# Substitutions in a minibinder against a DUF3303 protein

The surface covered by the binder was mostly helical, with a small contribution from neighbouring strands. It belonged to a DUF3303 domain-containing protein from a Nitrososphaeria archaeon, and the binder was a 78-residue minibinder. All structures and binding outcomes here were computed, and none was measured.

Target sequence: MRKNMLFMAYWELNPQKDIREVGKVAVELRKSGKWPVDGVKIVSWYMTPSTPFWGTIVYEAENEESVFKNLLAWLNAMPGIFTTYKIAPVLPVEKAIPLALL

Starting binder: SYFLRRILSEMKEAAKENDVDRAYALIMAFLNGVDRAREEAEGEEKEEAKELVDEIYDLAEKLLDKIVNGENLAEVLQ

In silico complex, binder last:
């Protein structure tokens, strides 16, 4: 039995990119199966409703490498799309805080 | 399933009315819900869900091409 982990990707869109073209890339990647990559599940996908556009994706995956491939899919499809991209494993706050207090 | 049939119907309505903001929002709602809609489909509904998903992706691509180029969405429905 495999344990899947949660990872949060925080991203900020390059303001020079057109949000309508970003939507087109999203459809292309989803239809082709390039995003999410095999073995990774999108748990949530949120974005601010106005500029500056930033947001989060929570992925469920076995490891960070598989989640990082999702970034590569986007970078290959639209180079320069993100001005910021951060990814880290995450836990529900009631689990994360006790570990932080060790 | 009901979600996929509704999305497809509303995307067609938005395209007919050349309602760009609504069409774009519906496409994003589809992307956000498609995995759940596939997982919830059972038995014979799985085949219907596959067909609807393919049809919605094709429509979404055509609509986004029009949106990016500033062209009338109703042309997709020819």
């Amino acid at each position: 039995m495999r344990k899947n982990m949660l990872f949060m990707a925080y991203w900020e869109l390059n303001p020079q990119k057109d949000i309508r073209e970003v939507g087109k890339v999203a459809v292309e990647l989803r239809k082709s199966g390039k995003w999410p990559v095999d073995g990774v599940k999108i748990v949530s996908w949120y974005m601010t409703p106005s500029t500056p556009f930033w947001g989060t994706i929570v992925y469920e995956a076995e490891n960070e490498e598989s989640v990082f491939k999702n970034l590569l899919a986007w970078l290959n499809a639209m180079p320069g799309i993100f001005t910021t991209y951060k990814i880290a494993p995450v836990l529900p706050v009631e689990k994360a805080i006790p570990l932080a207090l060790l | 399933s009901y979600f996929l049939r509704r999305i497809l119907s509303e995307m067609k309505e938005a395209a007919k009315e050349n309602d760009v903001d609504r069409a774009y929002a519906l496409i994003m709602a589809f992307l956000n819900g498609v995995d759940r809609a596939r997982e919830e489909a059972e038995g014979e509904e799985k085949e219907e869900a596959k067909e609807l998903v393919d049809e919605i992706y094709d429509l979404a691509e055509k609509l986004l091409d029009k949106i990016v180029n500033g062209e009338n969405l109703a042309e997709v429905l020819q």

The target's helical face ran from Ile19 to Lys31, with small or nonpolar residues (Gly23, Ala26, Val27) among charged ones (Arg20, Glu21, Lys24, Arg30, Lys31). Its strands added Lys41 and Trp45. The binder met this surface with helices 2 and 3. Each variant was made from, and compared with, the current lead, initially the starting binder.

## V20Y

For this binder, V20Y was predicted to be binding-neutral, and it was not kept. Binder Val20, on helix 2, only grazed target Arg20. The larger tyrosine did the same, so its ring apparently found nothing more to hold.

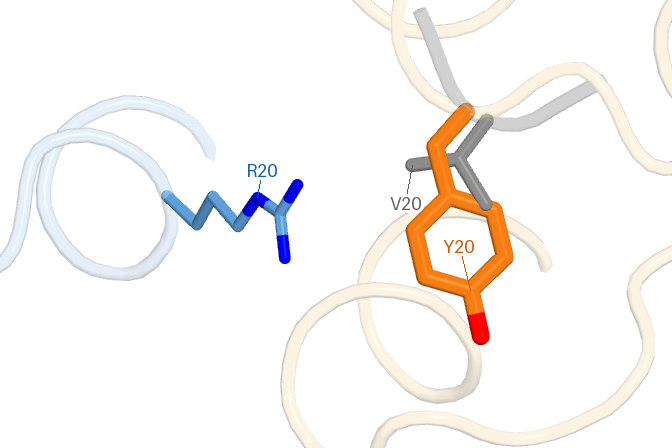
V20Y beside target Arg20, with the old side chain in gray, the new one in orange and the target in blue. The close-ups each come from a single predicted structure, whose polar contacts are dashed; the text follows the consensus of the predictions, so the two can differ.

## I27V

The modelled binding outlook for I27V was positive, and this variant became the current lead. The helix 2 side chain lost a methyl group but brushed target Val27 just as lightly as before. Binder Glu61 stopped packing on target Lys31, though their salt bridge remained. These contacts did not explain the gain.

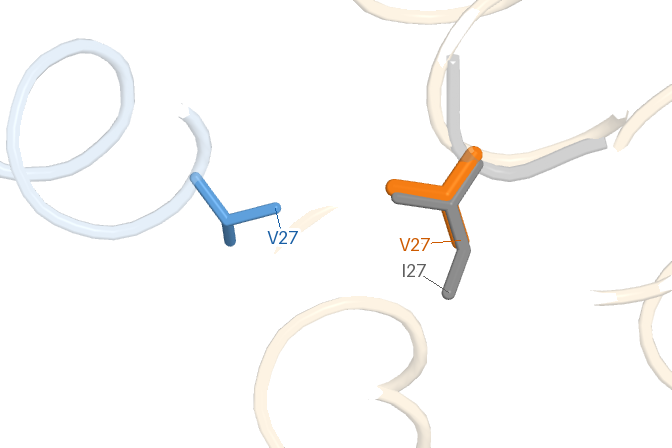
I27V beside target Val27.

## Y57K

The Y57K variant was expected to bind much more weakly than the current lead and was dropped. Binder Tyr57, on helix 3, had rested against target Arg30 and Lys31. With lysine, no reliable complex emerged. An aromatic ring can lie along such long basic side chains, whereas lysine probably brought repulsion.

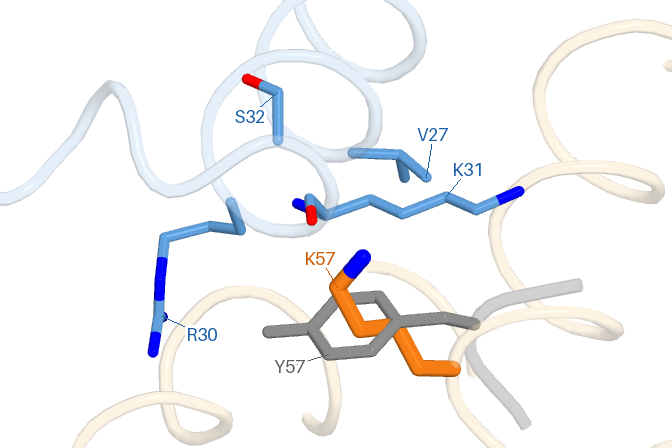
Y57K laid onto the earlier design's pose, near target Val27, Arg30, Lys31 and Ser32.

## Y24M/Y57N/E61Y

With Y24M/Y57N/E61Y, the binder was predicted to hold the target far less strongly, so the lead stood. Binder Tyr24, on helix 2, had packed against target Ile19, Arg20 and Gly23 and hydrogen-bonded to the backbone of Ile19 and Gly23. The variant also gave up the Tyr57 ring and the Glu61 charge. Its placement was uncertain, and no single substitution could be blamed.

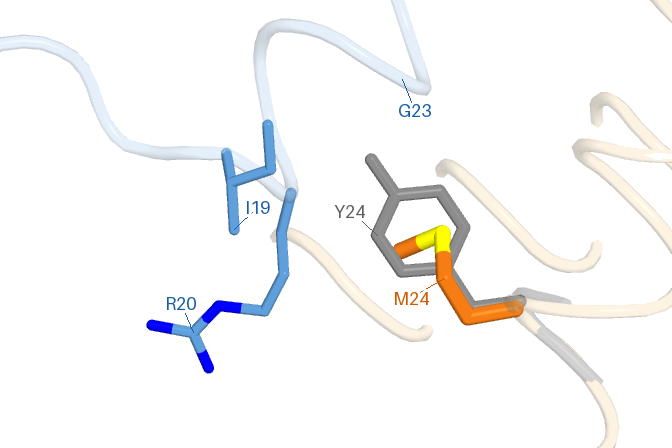
Y24M laid onto the earlier design's pose, near target Ile19, Arg20 and Gly23.

## E39D

After E39D, computed affinity held about level, and the lead was unchanged. Binder Glu39, on helix 2, had formed a salt bridge with target Lys41, which the shorter aspartate did not maintain. Binder Tyr24 also lost its hydrogen bond to target Gly23. Neither interaction seemed essential.

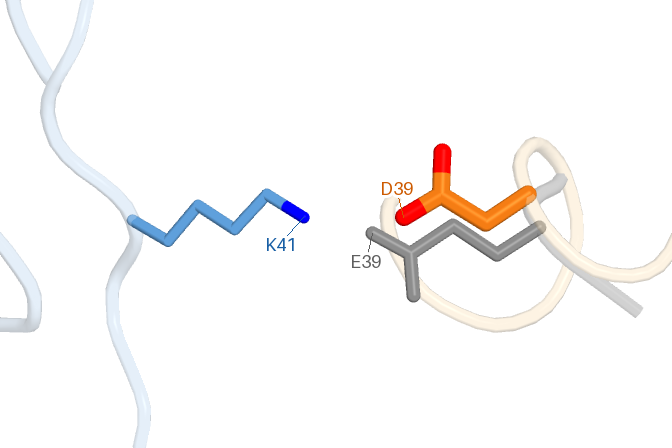
E39D near target Lys41.

## M28I/A60L/E61A

M28I/A60L/E61A was predicted to hinder binding severely and was discarded. Binder Met28, on helix 2, had covered target Gly23, while on helix 3 Ala60 had touched target Val27 and Glu61 had paired with target Lys31. The variant had no dependable docked position. Branching, added bulk or lost charge could each have contributed.

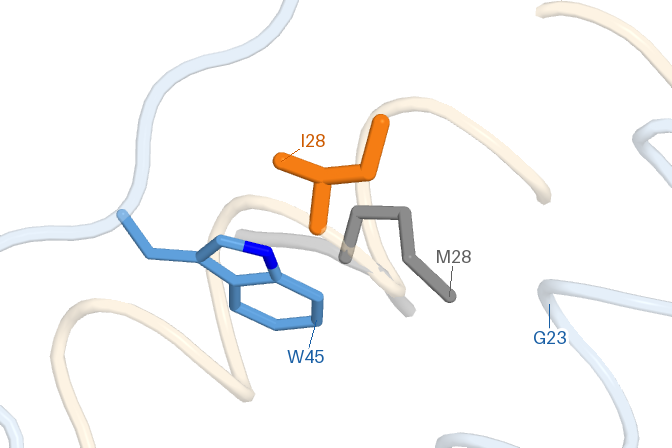
M28I laid onto the earlier design's pose, near target Gly23 and Trp45.

## V68F

The computed outlook for V68F was strongly negative, and valine stayed. Binder Val68, on helix 3, had nestled among target Arg20, Glu21 and Lys24. Phenylalanine reached only Glu21, suggesting that the ring did not fit where the compact valine had. Renewed packing of binder Glu61 on target Lys31 did not compensate.

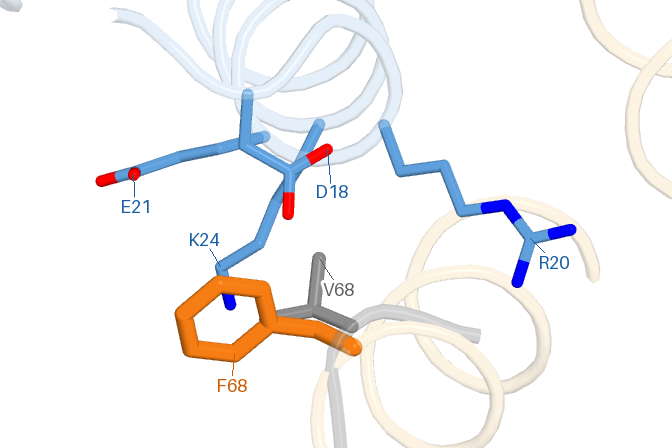
V68F among target Asp18, Arg20, Glu21 and Lys24.

## L64T

The L64T variant was expected to bind on par with the current lead and was not adopted. Binder Leu64, on helix 3, had lain across target Gly23, Lys24 and Val27. Threonine retained only Lys24, against which binder Asp65 now packed too. That added packing may have offset the loss, or the lost contacts mattered little.

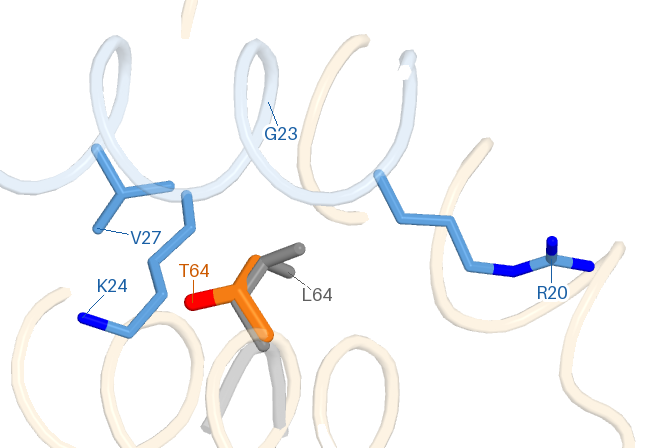
L64T near target Arg20, Gly23, Lys24 and Val27.

## L64M

Carrying L64M, the binder was predicted to bind more strongly, and it became the current lead. Methionine kept leucine's contacts with target Gly23 and Lys24 but, like threonine, gave up Val27. Its flexible, unbranched chain may have settled more comfortably over the glycine, although no new contact accounted for the gain.

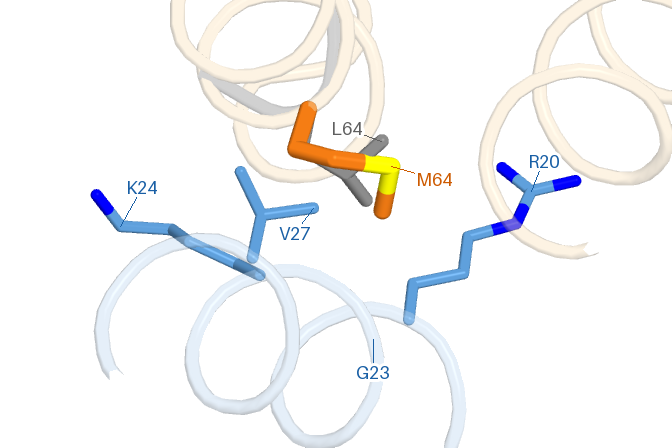
L64M near target Arg20, Gly23, Lys24 and Val27.

## E44D

With E44D, predicted affinity stayed about the same, and the substitution was left out. Binder position 44, on helix 3, had no lasting target contact with either residue, so shortening the acid presumably changed little.

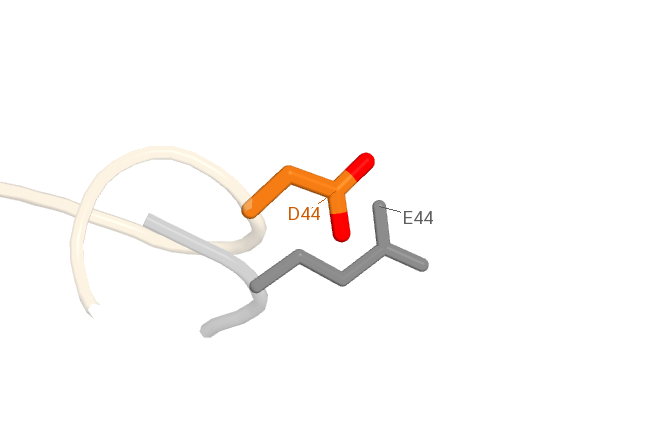
E44D, with no target residue close enough to be drawn.

## D21Y/L31Q/D65S

For this binder, D21Y/L31Q/D65S was computed to hinder binding greatly, and the lead stood. Binder Asp21 had made no steady contact. Binder Leu31, also on helix 2, had packed against target Ala26, Val27, Arg30 and Trp45, with a backbone hydrogen bond to Arg30. Binder Asp65, on helix 3, had paired with target Lys24 while lying near the like-charged target Glu28.

No trustworthy complex resulted. Polar glutamine in leucine's largely nonpolar niche was a plausible cause, but it was not tested alone.

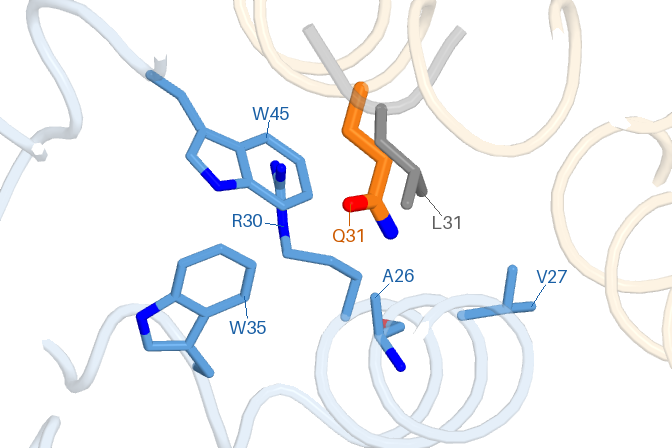
L31Q laid onto the earlier design's pose, near target Ala26, Val27, Arg30, Trp35 and Trp45.

## Y57D

The predicted outlook for Y57D was sharply negative, and tyrosine remained. Aspartate traded the ring's packing on target Arg30 and Lys31 for a salt bridge to Arg30. Meanwhile, binder Asp35 lost its own bridge to that arginine, and binder Leu31 lost its backbone hydrogen bond to it and its packing on target Val27. Since both lysine and aspartate fared badly, the position seemed to need the ring's broad surface more than either charge.

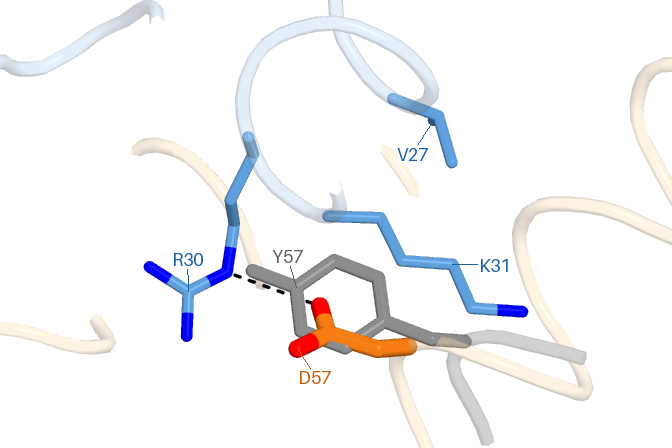
Y57D near target Val27, Arg30 and Lys31.

## N32G

The N32G variant was expected to show far weaker binding than the current lead and was set aside. Binder Asn32, on helix 2, had only skimmed target Trp45, and glycine made no stable contact. Binder Tyr24 lost its hydrogen bond to target Gly23, but that had also happened harmlessly with E39D. These small changes explained little; glycine, a poor helix former, may have loosened helix 2 right beside Leu31.

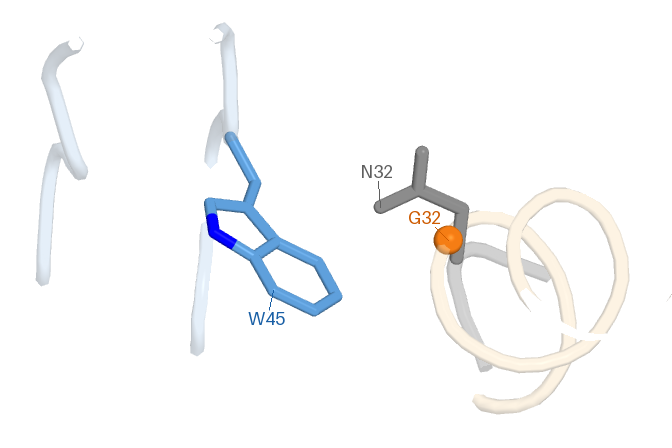
N32G near target Trp45.

## E61W

Once given E61W, the binder was predicted to bind much less strongly, so Glu61 stayed. Tryptophan removed the salt bridge to target Lys31, and the binder could no longer be placed with confidence. Both earlier combinations that replaced Glu61 had also fared badly, consistent with a need for the acid, though bulk may have mattered here too.

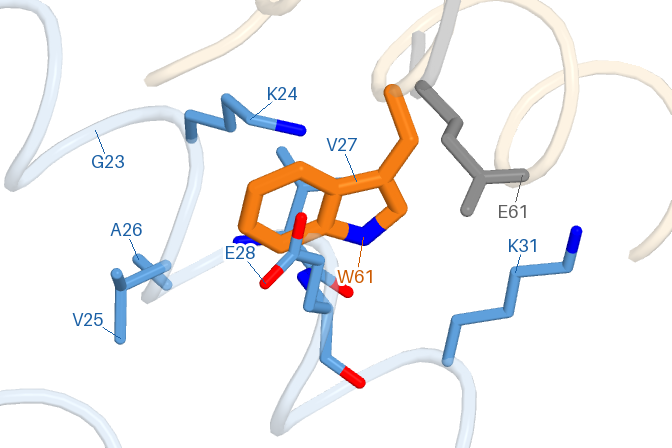
E61W laid onto the earlier design's pose, near target residues including Lys24, Val27, Glu28 and Lys31.

## V68Q

As a result of V68Q, modelled affinity fell steeply, and the variant was dropped. Glutamine made a hydrogen bond to target Lys24 but lost valine's packing on target Arg20, Glu21 and Lys24. Together with V68F, this suggested that the site preferred a compact nonpolar group against the carbon stems of those charged residues.

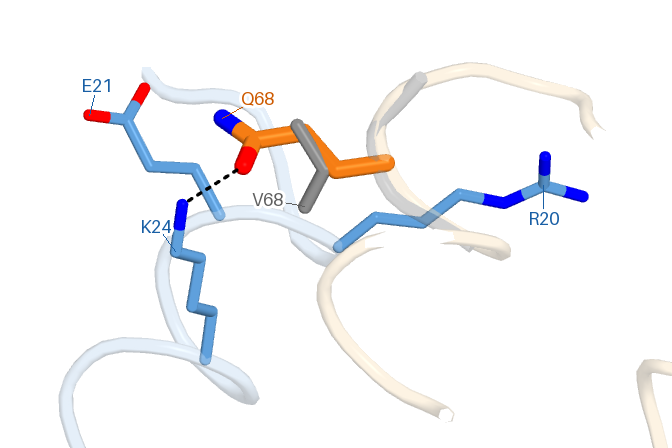
V68Q among target Arg20, Glu21 and Lys24.

## K16A/Y24F/E51R

K16A/Y24F/E51R was predicted to help binding, and all three substitutions passed into the current lead. Binder positions 16 (helix 1) and 51 (helix 3) had no persistent target contact before or after. Binder Phe24 preserved the packing on target Ile19, Arg20 and Gly23 without tyrosine's hydrogen bonds, which therefore appeared dispensable. Binder Asp65 also no longer sat close to target Glu28, perhaps easing repulsion. The gain could not be assigned to any one substitution.

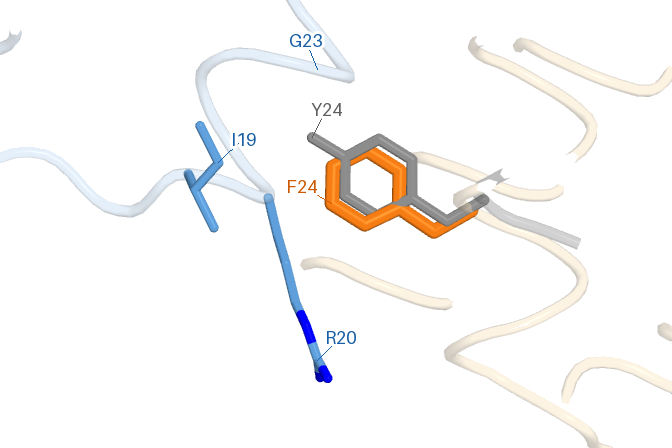
Y24F against target Ile19, Arg20 and Gly23.

## F24K/Y57Q/D58R

The modelled outlook for F24K/Y57Q/D58R was very negative, and the lead was retained. The binder lost the rings that had covered target Ile19, Arg20 and Gly23 at one end of the site and Arg30 and Lys31 at the other. Binder Asp58, on helix 3, had only grazed target Lys31. No credible pose remained, plausibly reflecting both lost packing and positive charge added opposite a basic surface.

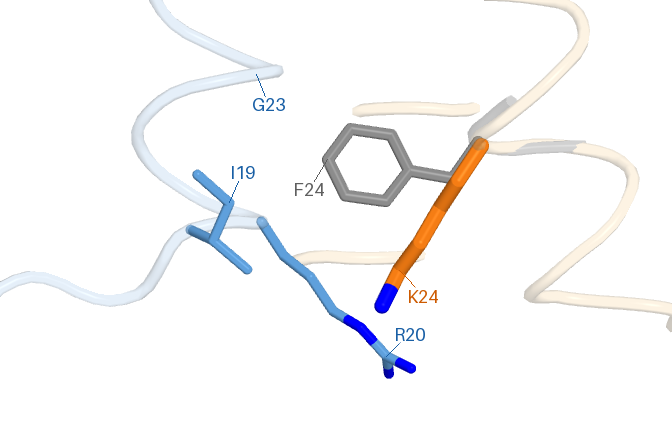
F24K laid onto the earlier design's pose, near target Ile19, Arg20 and Gly23.

## A60L

The A60L variant was expected to bind more weakly than the current lead and was not kept. At binder position 60, leucine packed on target Val27 just as alanine had. It gained no new partner, so its bulk may simply have crowded a close approach. The setback was milder than with M28I/A60L/E61A, hinting that the other substitutions had contributed there.

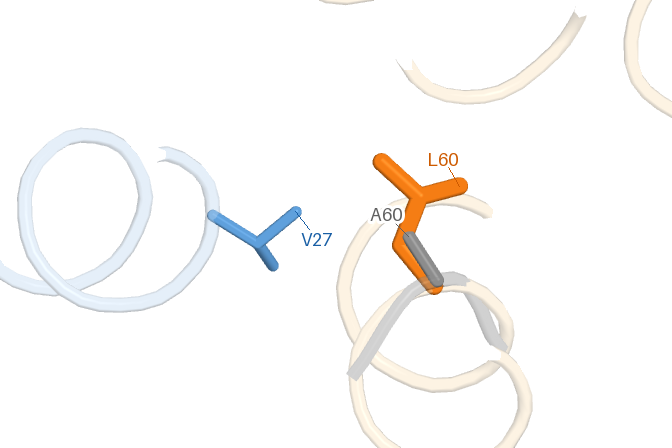
A60L against target Val27.

## A29E

With A29E, the binder was predicted to bind about as strongly as before, and the lead did not change. Binder position 29, on helix 2, made no steady target contact as alanine or glutamate, so the added charge apparently found no partner.

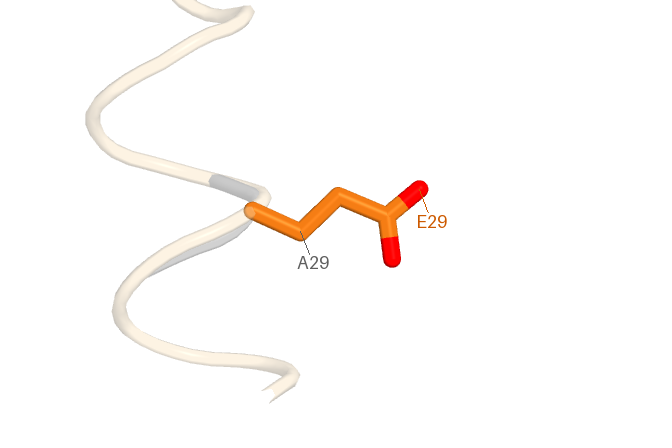
A29E, with no target residue close enough to be drawn.

## The final design

The best design carried K16A/Y24F/I27V/E51R/L64M. It was predicted to bind far better than the starting binder, and its interface was modelled with confidence.

Final binder: SYFLRRILSEMKEAAAENDVDRAFALVMAFLNGVDRAREEAEGEEKEEAKRLVDEIYDLAEKLMDKIVNGENLAEVLQ

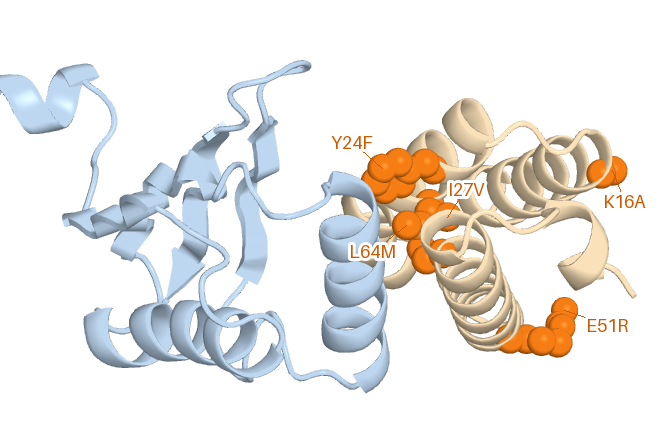
The whole final complex, with the target in pale blue, the binder in pale orange and the side chains that differ from the start as orange spheres.

## What this target wants from a binder

The predictions favored nonpolar packing along the target's helical face, edged with acids. On binder helix 2, that meant an aromatic ring at 24 over target Ile19, Arg20 and Gly23, Met28 over target Gly23, and Leu31 between the target's helix and Trp45. The evidence for these came only from contacts and combined substitutions.

On helix 3, single substitutions supported tyrosine at 57 against target Arg30 and Lys31, small alanine at 60 against target Val27, flexible methionine at 64 over target Gly23 and Lys24, and compact valine at 68 beside Ile67 at the target's Arg20 end. Binder Asp35, Glu61 and Asp65 paired with target Arg30, Lys31 and Lys24, respectively, while the bridge from binder Glu39 to target Lys41 appeared optional.

The predictions argued against either charge at binder position 57, extra bulk at 60 or 68, replacing the acid at 61, and glycine at 32. At both 57 and 68, a new polar bond did not make up for the packing it replaced.